The target is glutamine-synthetase adenylyltransferase from Actinomycetota.

Target sequence: MAGDPELGERFRELIDPLRYPGTGVPERDLMEIRRIKARIETERLPRGADPTTHTKIGRGGLADVEWTVQLLQLRHGHAVPDLRTTRTRAALAAAAAAGLVEQEDAEVLDAAWVLASRVRAAVMLVRGRAGDSFPGDARELAGVARYLGYGVGHSGELLDDYRRTTRRARHAVERLFYGTE

Starting minibinder: MKLFKFDDDDDGKFFFFYYVKKFLMLKSSSGGKKGRRRLKRFLKRALDYMIDNPDNFSSDEILFAFLAYKRFPRQ

Every structure and binding effect here is computed rather than measured.

Does L24F/L63I/F64L/F66H in the binder sacrifice binding strength?

Prediction: Yes, strength drops, so the starting design stays. In the binder's third helix, Leu64 loses the contact Phe64 makes with target Phe11. His66 gives up target Asp29 but hydrogen-bonds to Glu32, and Ile63 adds target Leu74. In the first helix, position 24 moves from target Arg10 to Leu14 and Leu18. The binder shifts, and its Phe16 and Val20 also leave Phe11, so poorer coverage of that ring may be the cost.

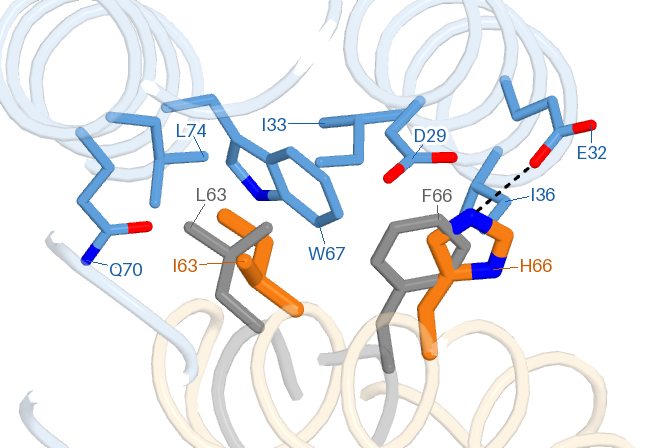
F66H and L63I near target Glu32, Ile33 and Trp67, with old side chains gray, new ones orange and target residues blue. Dashes in these pictures mark polar contacts in a single prediction; the text follows the consensus of the predictions, so the two can differ.

Should the F17L/L24N mutant bind worse than the best design so far?

Prediction: No, about the same, and it is not kept. Binder Leu17 rests against target Leu7 as the phenylalanine does, while position 24 trades target Arg10 for Leu14. An aromatic ring seems optional at 17, and a small polar side chain seems tolerable at 24.

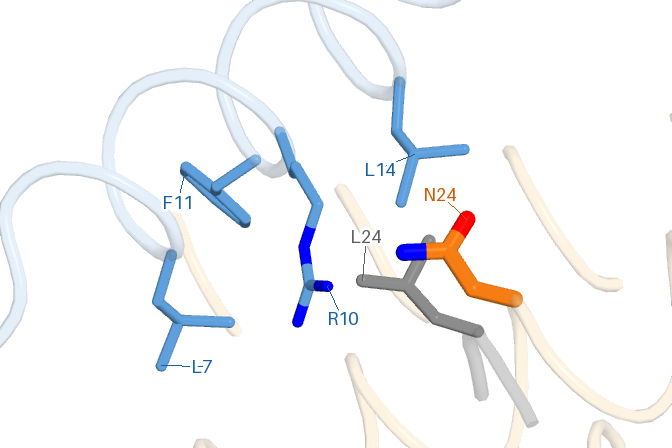
L24N with target Leu7, Arg10, Phe11 and Leu14.

Does the Y19M/I62A mutant enhance binding?

Prediction: No, it greatly reduces binding and is dropped. Beforehand, binder Tyr19 in the first helix lies against target Phe11, and binder Ile62 in the third against target Trp67. Trimming side chains beside both aromatics could loosen two anchors at once, but the mutant cannot be placed reliably enough to check.

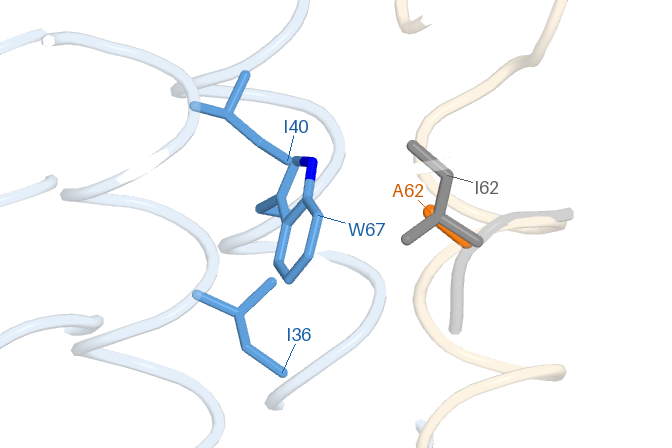
I62A with target Ile36, Ile40 and Trp67.

Does K21R/F72N make this a weaker binder?

Prediction: No, binding is essentially unchanged, and the starting design stays. Binder Arg21 keeps the lysine's charge and its contact with target Leu7. In the binder's tail, Asn72 lets go of target Leu14 and Leu18, suggesting that Phe72 contributes little by touching them.

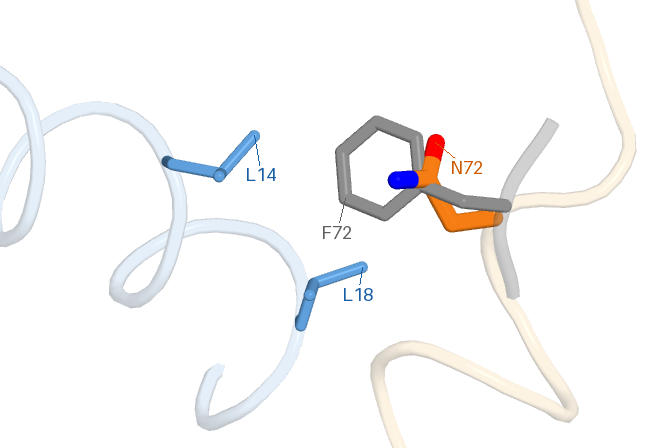
F72N with target Leu14 and Leu18.

Does I51W/P54W/I62W/K70Y reduce binding?

Prediction: Yes, sharply, so it is discarded. The tryptophans reach additional target residues, including Ile40 from position 51, Trp67 from 54 and Ile36 from 62. However, Tyr70 cannot replace the lysine's salt bridge to target Glu32, binder Asp52 loses its bridge to target Arg39, and binder Leu63 leaves target Ile33. Extra bulk apparently fails to repay the lost charge pairs and fit.

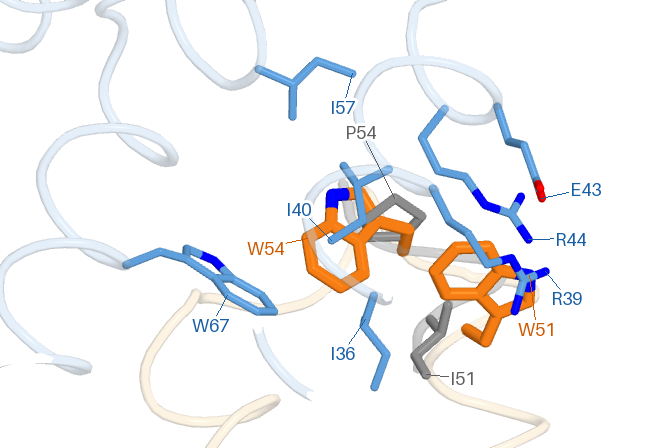
I51W and P54W with target Arg39, Ile40, Arg44 and Trp67.

If F17I/L24I/F57L/L67F were made, would binding suffer?

Prediction: Yes, it would, and none of these substitutions is kept. Binder Ile17 slips off target Leu7, although Ile24 picks it up, and the loop's position 57 loses a faint touch on target Lys56. Binder Phe67 exchanges target Leu18 for Ile33 and Leu74. With gains and losses mixed, the contacts offer no clear cause.

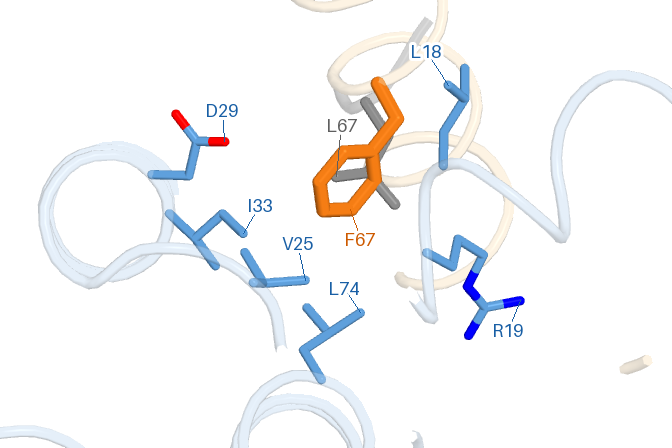
L67F with target Leu18, Arg19, Val25, Ile33 and Leu74.

Does F23K/F72I sacrifice binding strength?

Prediction: No, strength is roughly preserved, though the mutant is not adopted. Binder Phe23 touches target Phe11 and Leu14, and Phe72 touches target Leu14 and Leu18, while neither replacement finds a lasting partner. The binder resettles, perhaps compensating by bringing its Phe14 onto target Arg10 and Leu14 and its Phe17 onto target Phe11.

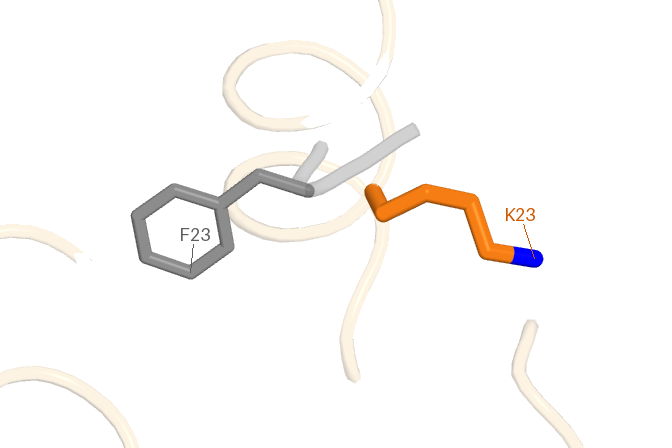
F23K, with the old binder overlaid on the new pose and no target residue near enough to draw.

Should the V20M/D55E/S59P/D60A mutant bind worse than the best design so far?

Prediction: No, it should bind better, and all four substitutions carry forward. Near the start of the binder's third helix, Ser59 and Asp60 give up hydrogen bonds to target Gln70. Pro59 keeps target Trp67 and adds Ala63 and Glu66, while binder Leu63 gains target Leu74. Met20 still meets target Leu7 and Phe11, and Glu55 retains the backbone hydrogen bond to target Lys56. Proline often suits a helix's first turn, and closer packing may outweigh the lost bonds, but no substitution is tested alone.

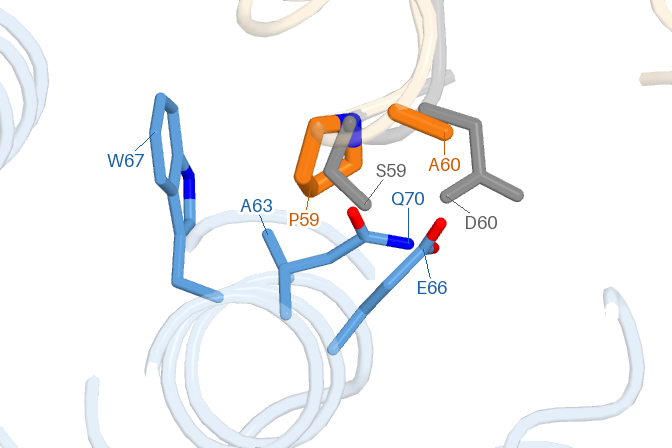
S59P and D60A with target Ala63, Glu66, Trp67 and Gln70.

Does the A60R/L63F/F64L/K70H mutant enhance binding?

Prediction: No, binding falls steeply, and it is set aside. Along the binder's third helix, Arg60 puts positive charge beside target Arg19, and His70 forfeits the salt bridge to target Glu32. Leu64 trades target Phe11, Ile15 and Leu18 for Arg19. Repulsion and lost contacts plausibly outweigh Phe63's added reach to target Leu71.

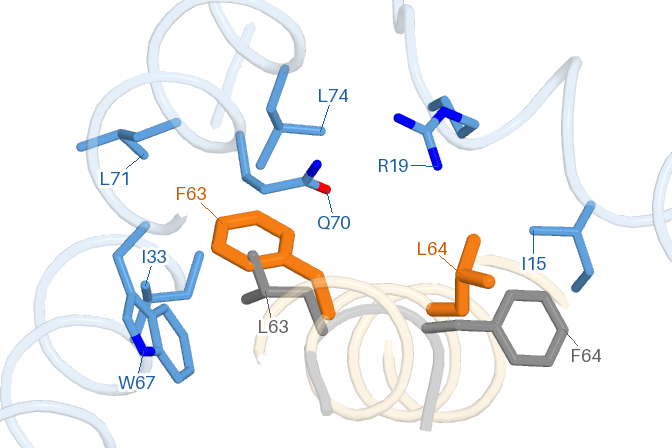
L63F and F64L with target Ile15, Arg19, Trp67 and Leu71.

Does L3N/Y19R/D52V/F66L make this a weaker binder?

Prediction: Yes, far weaker, so it goes no further. Binder Leu3 only grazes target Ile15, but Tyr19 covers target Phe11, Asp52 pairs with target Arg44, and Phe66 spans target Asp29, Glu32, Ile33 and Ile36. The mutant has no trustworthy bound arrangement, so blaming the loss of two rings and a charge pair remains an inference.

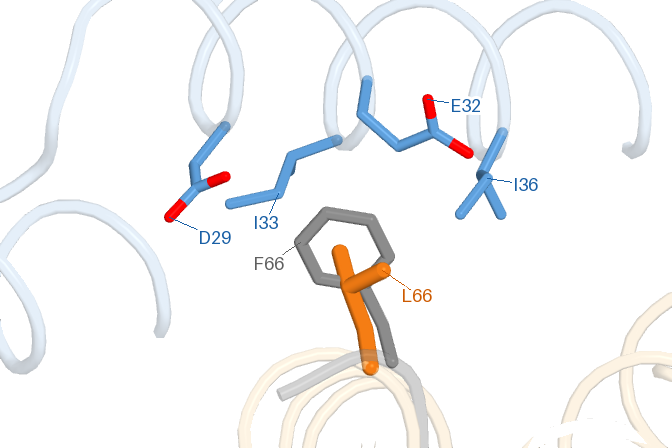
F66L with target Asp29, Glu32, Ile33 and Ile36.

If L24E/I62W/F66D/Q75M were made, would binding suffer?

Prediction: Yes, severely, and the best design so far stands. The replaced residues touch target Arg10 and Leu14 from position 24, Trp67 from 62, the Asp29 to Ile36 stretch from 66, and Leu18 from 75. The new placement is too uncertain to read, but Asp66 could be repelled by target Asp29 and Glu32, and Trp62 might crowd the interface.

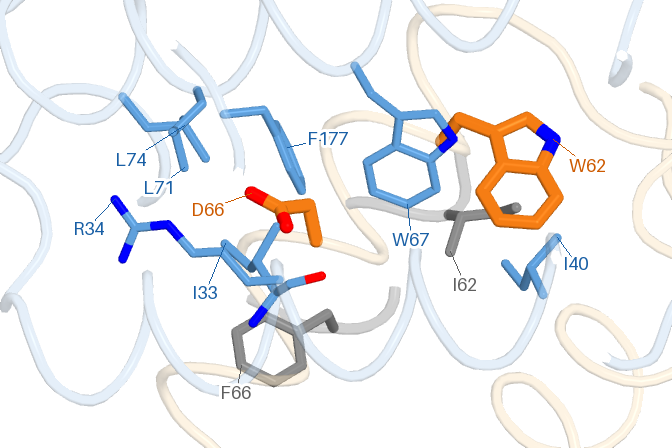
F66D and I62W overlaid on the earlier design's pose, with target Ile33, Ile40 and Trp67.

Does F64D/R74Q reduce binding?

Prediction: No, it increases binding, and both substitutions are kept. Binder Asp64 gives up target Leu18 but still touches Phe11 and Ile15, and it forms a salt bridge with target Arg19. That arginine also gains a backbone hydrogen bond with binder Ala60. The tail's position 74 has no stable contact before or after, so the charge pair is the likelier explanation, though it is not isolated.

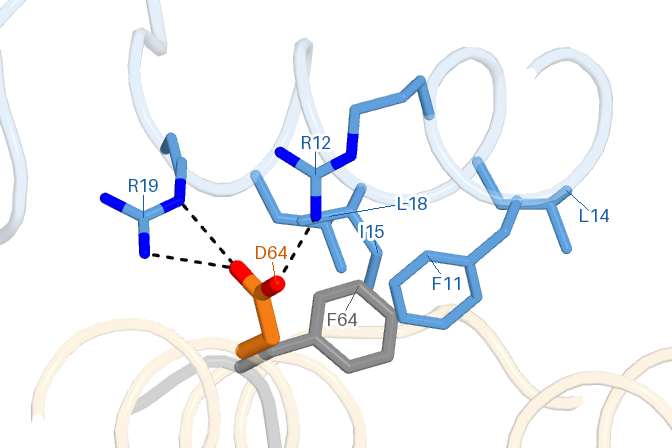
F64D with target Phe11, Ile15, Leu18 and Arg19.

Does K13R/L67I sacrifice binding strength?

Prediction: No, strength stays about level, and neither substitution is retained. Binder position 13 has no consistent partner either way. Ile67 meets target Leu18, Arg19, Val25 and Leu74 just as leucine does, suggesting that this mostly hydrophobic patch accepts either isomer.

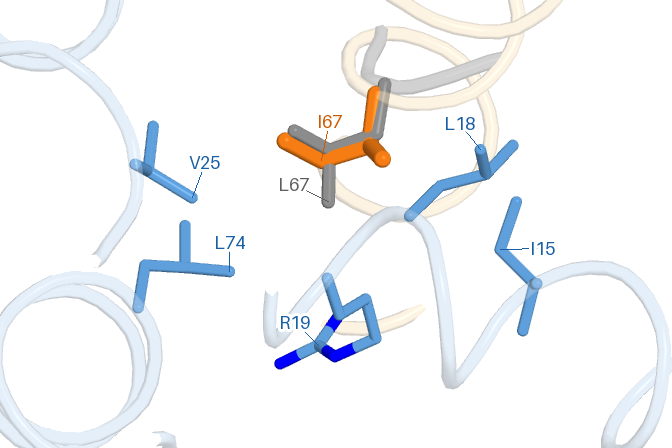
L67I with target Leu18, Arg19, Val25 and Leu74.

Should the I51V/D52E mutant bind worse than the best design so far?

Prediction: No, much the same, so nothing carries forward. In the binder's second helix, position 51 switches from target Ile36 to Ile40. Glu52 still leans on target Arg44 but lacks the aspartate's salt bridges to Arg39 and Arg44. The contacts do not explain why that costs so little.

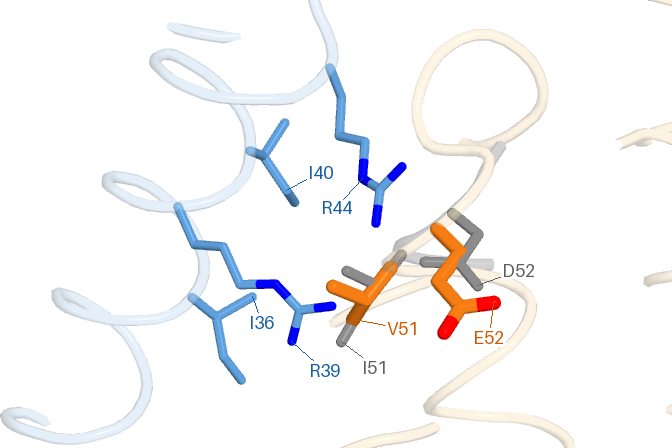
I51V and D52E with target Ile36, Arg39, Ile40 and Arg44.

Does the F23L/P59L mutant enhance binding?

Prediction: No, it reduces binding and is left behind. Binder Leu23 keeps target Phe11 and Leu14, while Leu59 trades target Ala63 for Gln70. Farther away, binder Asp52 loses its hold on target Arg44. Removing the rigid proline may unsettle this region, though the two substitutions cannot be separated.

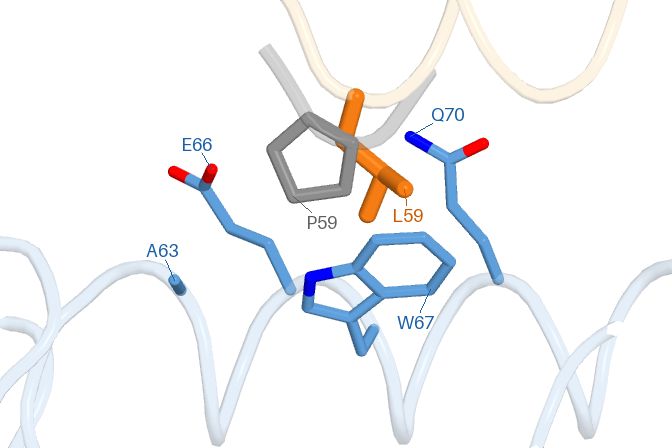
P59L with target Ala63, Glu66, Trp67 and Gln70.

The best design overall carries V20M/D55E/S59P/D60A/F64D/R74Q and is predicted to bind better than the start, with a confidently modelled interface.

Final sequence: MKLFKFDDDDDGKFFFFYYMKKFLMLKSSSGGKKGRRRLKRFLKRALDYMIDNPENFSPAEILDAFLAYKRFPQQ

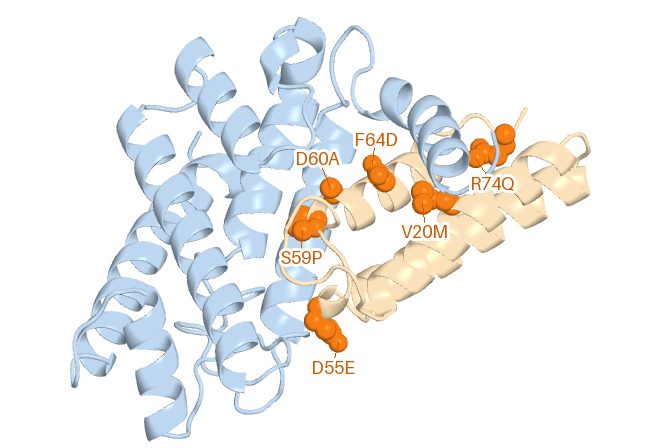
The final complex, with the target pale blue, the binder pale orange and side chains that differ from the start as orange spheres.

The predictions favor a binder that covers two hydrophobic areas and matches the charges around them. Its first helix lays Phe16, Tyr19 and Met20 over target Phe11. Its third sets Pro59, Ile62 and Leu63 against target Trp67, aromatic Phe66 across target Ile33 and Ile36, and leucine or isoleucine at 67 beside target Leu18. The favored charges are acidic at 64 for target Arg19, acidic at 52 near target Arg44, and basic at 70 for target Glu32, with a small side chain at 60. Binder positions 21, 23 and 72 look more forgiving.

The things to avoid are inferred from combined substitutions: positive charge at 60, leucine at 59 or 64, alanine or tryptophan at 62, extra bulk at 63 or 67, and the loss of binder Tyr19, Phe66 or Lys70. Each appears only in mutants predicted to bind worse.